The target is holo-[acyl-carrier-protein] synthase from Leptospira biflexa serovar Patoc.

Target sequence: MLSVGNDIVENERIRELLQKHGDRFLKRVFTDDEVEYCHKHKDPVPFLAGRFACKEAVIKALNLEPGQVADMREIELAGTNFGKKTLVIHGKTEKFFREKGFTGSSVSISHADHYSTAVVVFFKEPK

Starting nanobody, numbered sequentially rather than by an antibody scheme: DVQLVESGGGLVQAGGSLRLSCAASGFTDPFAYLYWGRQAPGKGREWVSGIAVISDNTYYASSVKGRFTISRDNAKNTLYLQMNNLKPEDTALYYCATQIFDEDDPSRSTIYWGQGTQVTVSS

Modelled complex:
């Protein structure tokens, strides 16, 4: 069993959300670690947009209904120094992941000047 | 106060199309979800389609995917549901709803409902 989710995000839409809502936007969508990492860059917006796209891609791959939408901070792109970024799913969202029968995931994120995109694949190993 | 007013329902033959509208007001939360639900006679409420205000990403129940399209006009603060290739089993009271999340605890939310608009699909 395999499920795919993807999303593409205009970097300027994230910049507008950040300008209009500031910390309220950041605290609602991103973990403290994600915010800290993105703000190490001269322009954090493409990196925030990539993580936003990742969170949306996960929601699509899980095919969640509105009443099932979990805290977006439960969907985290985490990583170690210089290492590969890893998709980590927590809490209620992790429960949905297990209930759908998935056992693994893979994620890829790309940035361009105006857009950021993420692709997420969820899979269940046969037997 | 949150207000949701549906329109566009009616009687249509199987295979036909309808476009539902929902005039929404009383909220400006960029994190809200807007969605359509329906309730057929003698059945429970069924989620149909939703759109996240923050991203404009759309979601569909498997029973309507490929036939229904949700969209939003931010300038008019209006939610739409384009329903194509209608089937008798699509007959229901269709209502729009918004799910607004608590600012301090996004695991908590309040759902606001419209009164609904009737869609009847004849065979």
């Amino acid at each position: 069993m395999l499920s795919v989710g993807n999303d593409i995000v205009e970097n300027e839409r994230i910049r507008e959300l950040l300008q209009k809502h500031g910390d309220r936007f950041l605290k609602r969508v991103f973990t403290d670690d994600e915010v800290e990492y993105c703000h190490k860059h001269k322009d954090p917006v493409p990196f925030l947009a990539g993580r936003f796209a990742c969170k949306e891609a996960v929601i699509k791959a899980l095919n969640l209904e509105p009443g099932q939408v979990a805290d977006m901070r439960e969907i985290e792109l985490a990583g170690t120094n210089f290492g590969k970024k890893t998709l980590v799913i927590h809490g209620k969202t992790e429960k949905f992941f297990r209930e759908k029968g998935f056992t693994g995931s893979s994620v890829s994120i790309s940035h361009a000047d105006h857009y950021s995109t993420a692709v997420v694949v969820f899979f269940k190993e046969p037997k | 106060d949150v207000q949701l007013v549906e329109s566009g329902g009616g009687l249509v033959q199987a295979g036909g199309s309808l476009r539902l509208s929902c005039a929404a007001s009383g909220f400006t939360d960029p994190f809200a979800y807007l969605y359509w639900g329906r309730q057929a006679p003698g059945k429970g409420r069924e989620w149909v389609s939703g759109i996240a205000v923050i991203s404009d990403n759309t979601y569909y129940a498997s029973s309507v995917k490929g036939r229904f399209t949700i969209s939003r006009d931010n300038a008019k603060n209006t939610l739409y549901l384009q329903m194509n290739n209608l089937k008798p089993e699509d007959t229901a009271l269709y209502y729009c709803a918004t799910q607004i999340f608590d600012e301090d605890d996004p695991s908590r939310s309040t759902i606001y409902w419209g009164q609904g608009t009737q869609v009847t699909v004849s065979s």

Every structure and binding outcome here comes from prediction, not measurement.

## Trial 1: Positions 54 and 103

Problem: What do p.Ile54Met in CDR2 and p.Glu103Asp in CDR3 do to the starting design?

Solution: The pair is predicted to improve binding and gives the current lead. Like isoleucine, Met54 lies against target Leu17, Phe25 and Phe52, but its longer, flexible chain also reaches Val29. A backbone hydrogen bond to target Arg13 is absent from this model. The shorter Asp103 preserves the salt bridge to target Arg24. Fuller hydrophobic contact may explain the gain, though neither replacement is tested alone.

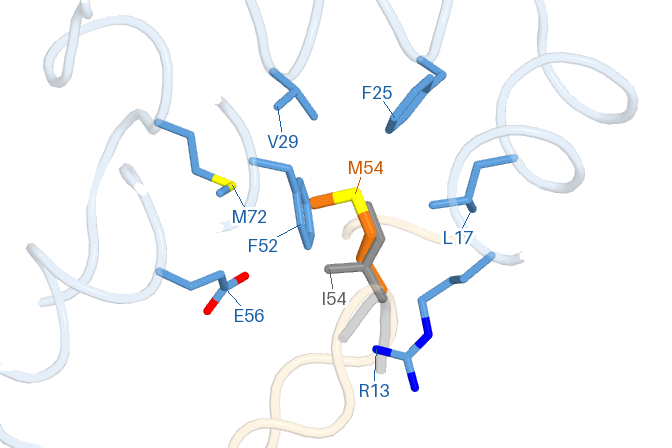
The p.Ile54Met site near target Leu17, Phe25, Val29 and Phe52, with the old side chain gray, the new one orange and target residues blue. The close-ups each come from a single predicted structure, whose polar contacts are dashed; the discussion ignores those that don't recur across predictions.

## Trial 2: Position 57

Problem: How does p.Asn57Thr in CDR2 affect the current lead?

Solution: The calculation favors it, and it is carried forward. Binder Asn57 hydrogen-bonds to target Glu56 and rests against Lys60. Threonine, with its hydroxyl on a compact, branched side chain, keeps a bond to Glu56 but gives up Lys60. These contacts alone do not explain the improvement.

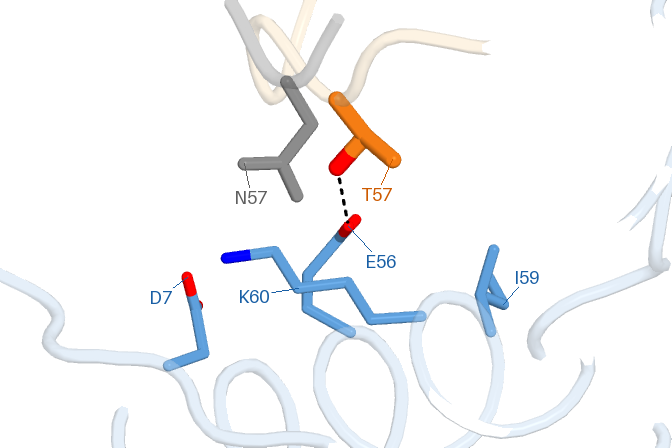
The p.Asn57Thr site beside target Glu56, Ile59 and Lys60.

## Trial 3: Positions 55 and 101

Problem: What follows from p.Ser55Thr in CDR2 with p.Phe101Glu in CDR3?

Solution: The variant scores far below the current lead and is dropped. In the lead, Ser55 hydrogen-bonds to target Glu56, and Phe101 touches target Val69. The variant cannot be placed reliably, so its contacts are unknown. Threonine's extra methyl could crowd the hydrogen bond, or glutamate's charge could be a poor match for valine.

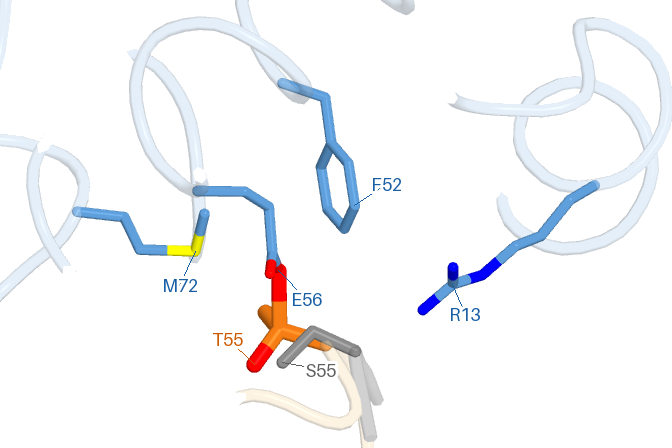
The p.Ser55Thr site with target Arg13, Phe52, Glu56 and Met72.

## Trial 4: Positions 31 and 55

Problem: How does the design fare with p.Phe31Glu in CDR1 and p.Ser55His?

Solution: It is expected to be a much weaker binder, so the current lead stands. Binder Phe31 normally lies against target Arg24, Phe25 and Arg28. An acid might seem suited to those arginines, but it sacrifices the ring's broad surface, while histidine adds bulk where serine meets target Glu56. Either could be responsible, and no dependable model of the complex emerges.

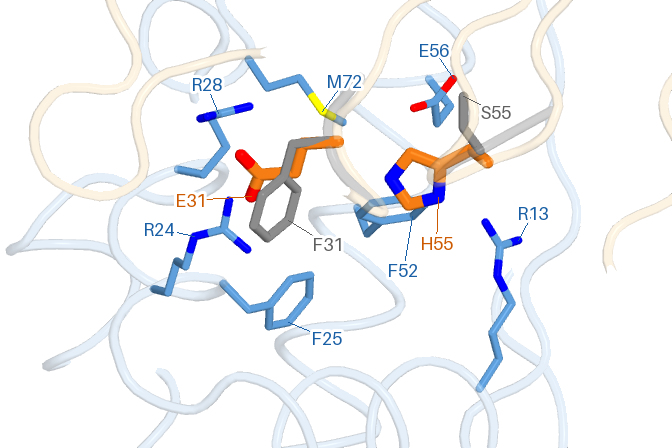
The p.Phe31Glu and p.Ser55His variant laid onto the earlier pose, near target Arg24, Phe25, Arg28 and Glu56.

## Trial 5: Positions 59 and 101

Problem: What is the effect of p.Tyr59Ile in CDR2 together with p.Phe101Pro?

Solution: The predicted effect is negative, and neither is kept. Binder Tyr59 spans target Ile59, Leu64 and Pro66, whereas isoleucine reaches only Pro66. Pro101 merely grazes target Arg28 and Val69, giving up phenylalanine's firmer hold on the valine.

Elsewhere, binder Asp56 gains a salt bridge to target Arg13, and binder Thr57 meets target Lys60. However, binder Arg72 approaches the like-charged Arg13, and binder Lys65 loses its hydrogen bond to target Asn63. The lost aromatic packing plausibly contributes to the net decline.

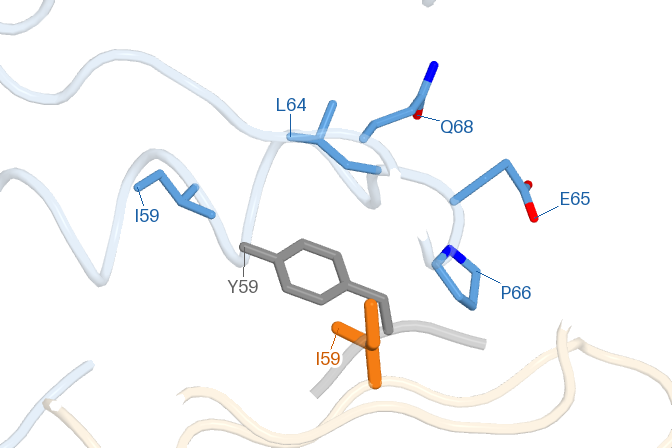
The p.Tyr59Ile site beside target Ile59, Leu64 and Pro66.

## Trial 6: Position 54

Problem: What does p.Met54Gly do on its own?

Solution: It is predicted to impair binding severely, so methionine stays. In the current lead, Met54 contacts target Leu17, Phe25, Val29 and Phe52 and makes a backbone hydrogen bond to Arg13. With glycine, the binding arrangement is uncertain. Removing the side chain probably leaves this hydrophobic patch unfilled and may also loosen CDR2.

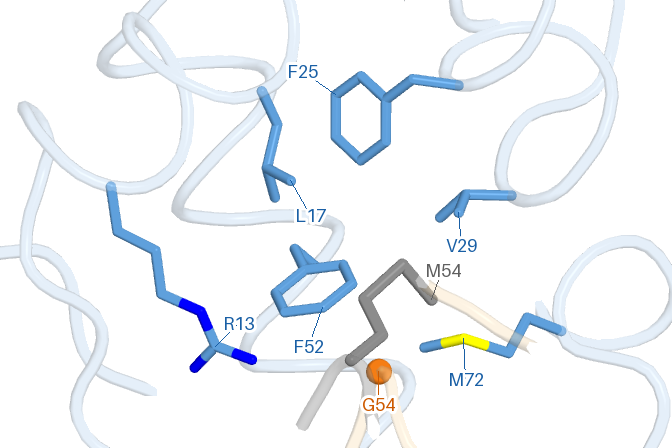
The p.Met54Gly site among target Leu17, Phe25, Val29 and Phe52.

## Trial 7: Positions 31 and 55

Problem: How does p.Phe31Thr combine with p.Ser55Tyr?

Solution: The pair is strongly disfavored by the calculation and is set aside. The binder shifts, and Thr31 retains target Arg28 but loses Arg24 and Phe25. Tyr55 gives up serine's bond to target Glu56, instead contacting Leu17, Val29, Phe52 and Met72 and making a backbone hydrogen bond to Arg13.

Binder Met54 loses its own Arg13 bond and Val29 contact and now meets target His21, suggesting that tyrosine displaces it. A new hydrogen bond from binder Tyr59 to target Glu56 apparently cannot compensate. A bulky residue can gain contacts at its neighbor's expense.

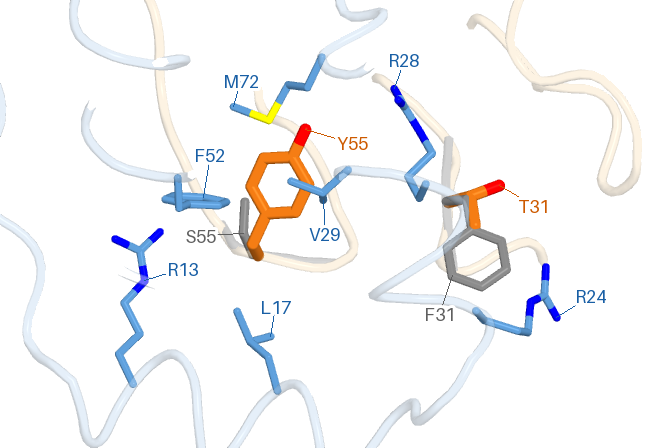
The p.Ser55Tyr and p.Phe31Thr sites, with the old binder laid onto the new pose, near target Arg13, Leu17, Arg28 and Phe52.

## Trial 8: Positions 99 and 103

Problem: What happens when CDR3 takes p.Gln99Met and p.Asp103Trp?

Solution: The predicted effect is strongly negative, leaving the current lead unchanged. Binder Gln99 only brushes target Val69, while Asp103 forms a salt bridge with target Arg24. Tryptophan is large and cannot supply that charge pairing. This is a plausible cause, but the variant has no trustworthy pose, and Met99 may contribute.

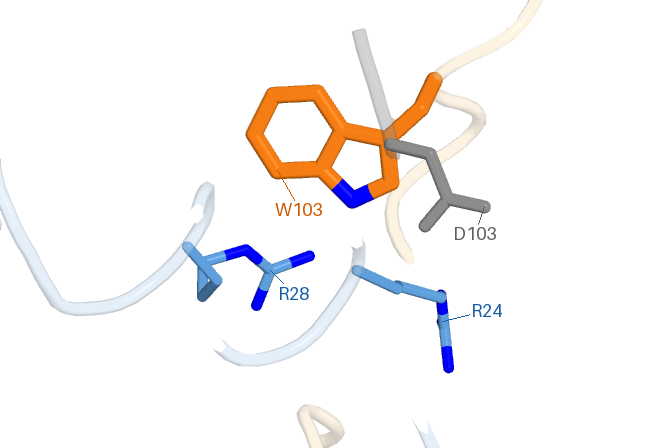
The p.Asp103Trp site, laid onto the earlier pose, beside target Arg24 and Arg28.

## Trial 9: Position 101

Problem: How does p.Phe101Asn alone compare with the current lead?

Solution: It scores far below the lead and is discarded. Phenylalanine sits against target Val69, whereas the smaller, polar asparagine makes only glancing contact with Val69 and Arg28. This trial isolates the position and suggests that the ring's nonpolar surface matters.

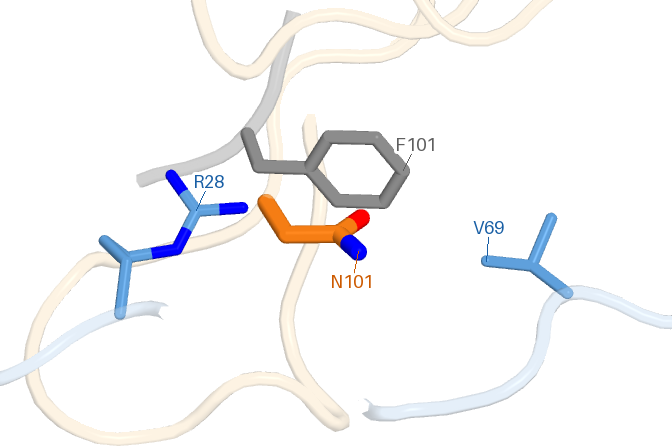
The p.Phe101Asn site with target Arg28 and Val69.

## Trial 10: Positions 30 and 101

Problem: What comes of p.Pro30Asn in CDR1 plus p.Phe101Tyr?

Solution: A much weaker binder is expected, and neither replacement is retained. In the current lead, Pro30 touches target His21 and Phe101 touches target Val69; the variant's contacts cannot be assigned with confidence. Tyrosine keeps the ring but adds a hydroxyl that may be costly to bury, while losing proline may relax CDR1. The two effects cannot be separated.

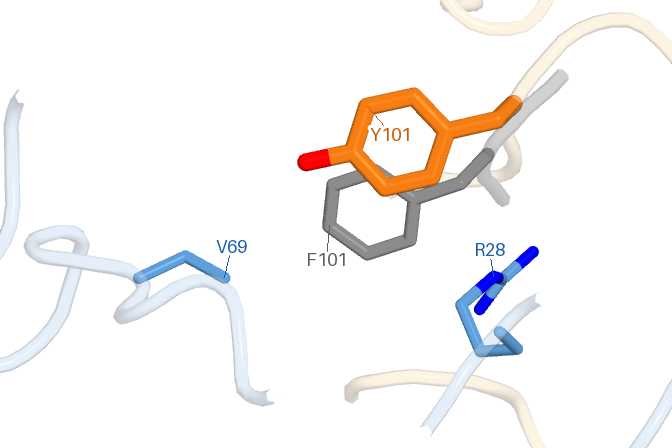
The p.Phe101Tyr site, laid onto the earlier pose, near target Arg28 and Val69.

## Trial 11: Positions 31 and 35

Problem: How does the design respond to p.Phe31Lys and p.Tyr35Arg in CDR1?

Solution: The calculation heavily disfavors the pair, so the current lead remains. No reliable complex is obtained. Lysine would put a positive charge where Phe31 meets target Arg24 and Arg28, inviting repulsion. Arginine would replace a ring that rests on target Pro66 and Gly67, neither of which offers an opposite charge.

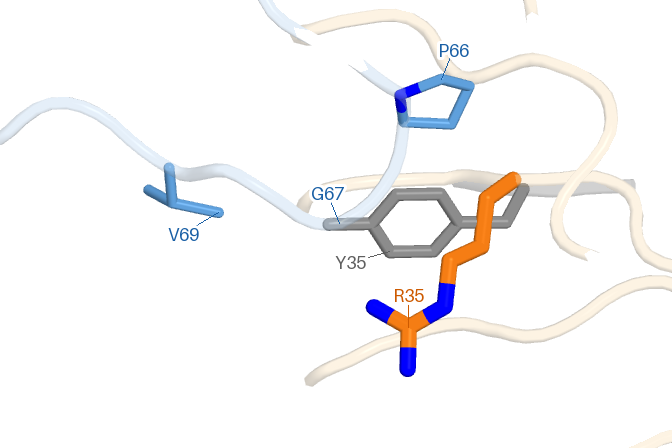
The p.Tyr35Arg site, laid onto the earlier pose, beside target Pro66, Gly67 and Val69.

## Trial 12: Positions 30 and 101

Problem: What do p.Pro30Ile and p.Phe101Gly do together?

Solution: They are predicted to impair binding greatly and are dropped. Ile30 preserves proline's contact with target His21. Gly101 loses target Val69 and finds no stable partner, and binder Tyr59 slips off target Leu64. The missing ring is the likelier cause, given trial 9, although Ile30 may also carry a cost.

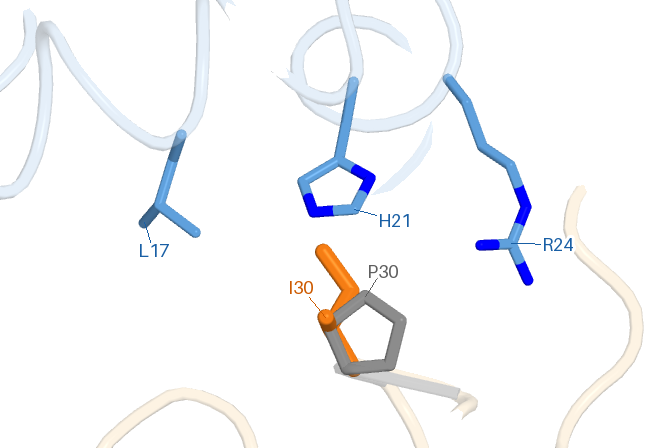
The p.Pro30Ile site near target Leu17, His21 and Arg24.

## Trial 13: Positions 31 and 106

Problem: Where does p.Phe31Asp with p.Pro106Trp in CDR3 leave the design?

Solution: It scores far below the current lead, which is retained. Aspartate removes the ring lying against target Arg24, Phe25 and Arg28, while tryptophan adds bulk where Pro106 just skims Arg28. Lost packing or an altered CDR3 shape could explain the result, but the variant's placement is too uncertain to tell.

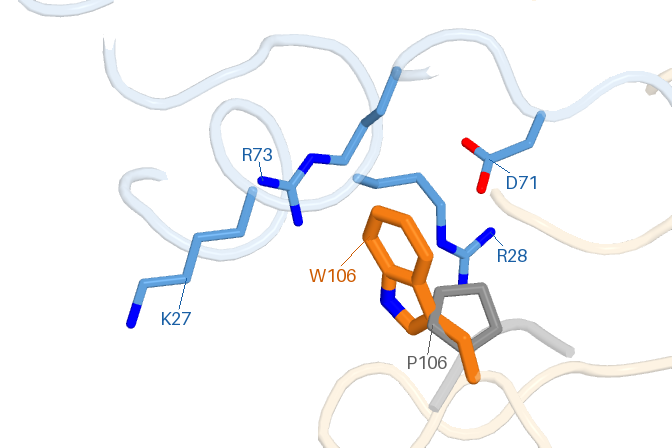
The p.Pro106Trp site, laid onto the earlier pose, with target Lys27, Arg28, Asp71 and Arg73.

## Trial 14: Positions 28 and 54

Problem: What is the effect of p.Thr28Asp in CDR1 with p.Met54Leu?

Solution: The variant is expected to be a stronger binder and becomes the current lead. Binder Thr28 has no consistent partner, whereas Asp28 lightly touches target Arg24 and may add electrostatic attraction. Leu54 keeps target Leu17, Phe52 and the backbone bond to Arg13, but loses Phe25 and Val29. Binder Thr57 also loses its bond to target Glu56, and binder Tyr59 its contact with target Ile59.

Leucine's lower flexibility might help, but the contacts do not readily explain the gain, and neither replacement can take sole credit.

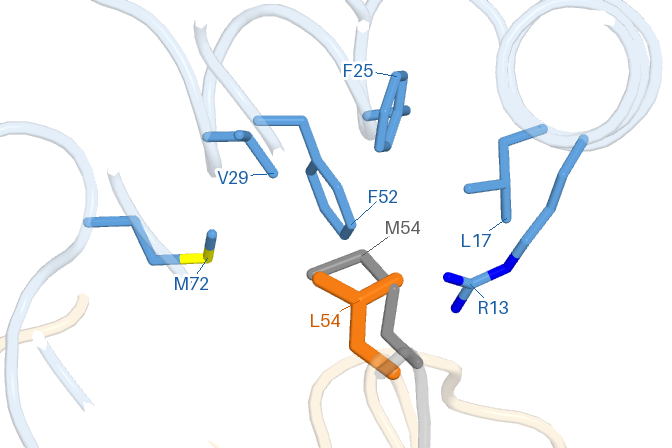
The p.Met54Leu site among target Arg13, Leu17, Phe25, Val29 and Phe52.

## Trial 15: Positions 53 and 54

Problem: How do the adjacent CDR2 replacements p.Val53Gly and p.Leu54Ile fare?

Solution: Their predicted effect is sharply negative, and neither is adopted. Binder Val53 makes no lasting target contact, while Leu54 engages target Arg13, Leu17 and Phe52. The variant yields no convincing pose. Because isoleucine occupies this patch in the starting design, glycine loosening the loop is a reasonable but untested explanation.

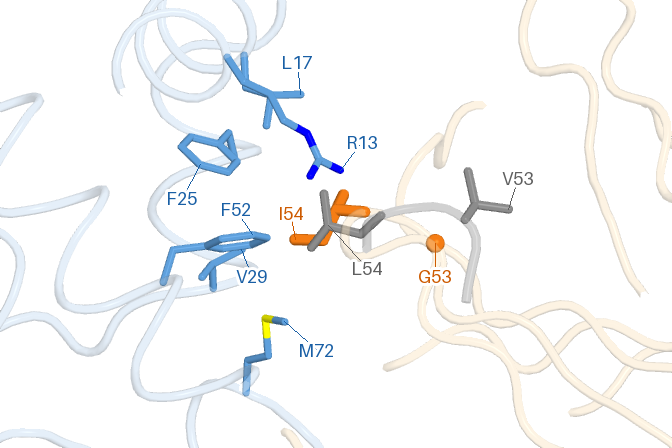
The p.Leu54Ile and p.Val53Gly sites with target Arg13, Leu17, Phe25 and Phe52.

## The resulting design

The best design comes from trial 14 and scores far above the start in the calculation. It carries p.Thr28Asp, p.Ile54Leu, p.Asn57Thr and p.Glu103Asp, and its interface is predicted with confidence.

Final sequence: DVQLVESGGGLVQAGGSLRLSCAASGFDDPFAYLYWGRQAPGKGREWVSGIAVLSDTTYYASSVKGRFTISRDNAKNTLYLQMNNLKPEDTALYYCATQIFDDDDPSRSTIYWGQGTQVTVSS

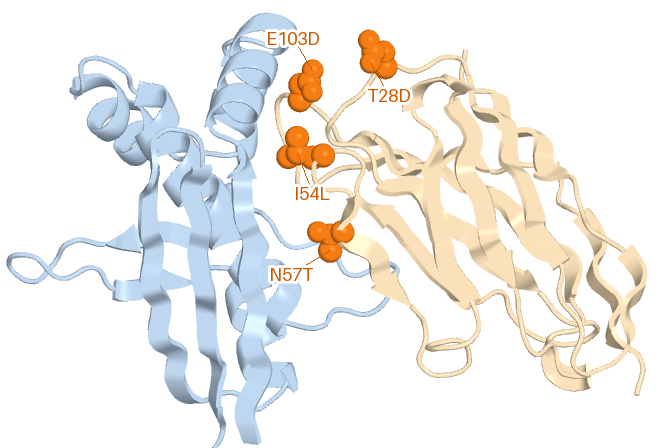
The whole final complex, with the target pale blue, the binder pale orange and side chains that differ from the start as orange spheres.

## What the predictions favor

The predictions favor a sizeable hydrophobic residue at binder position 54, leucine or methionine, against target Leu17 and Phe52. Beside it, the small Ser55 hydrogen-bonds to target Glu56, and threonine is preferred to asparagine at position 57.

The favored designs also keep their aromatic rings: Phe31 against target Arg24, Phe25 and Arg28, Phe101 against target Arg28 and Val69, and Tyr33, Tyr35, Trp47 and Tyr59 along the target loop from Leu64 to Val69. Binder Asp29 and Asp103 supply negative charge to target Arg24, while Pro30 and Pro106 rest against target His21 and Arg28, respectively.

The clearest things to avoid are glycine at binder position 54 and asparagine at 101, each tested alone. Paired replacements also argue, less directly, against charged or small polar residues at 31, extra bulk at 55, glycine at 53 and losing the acid at 103.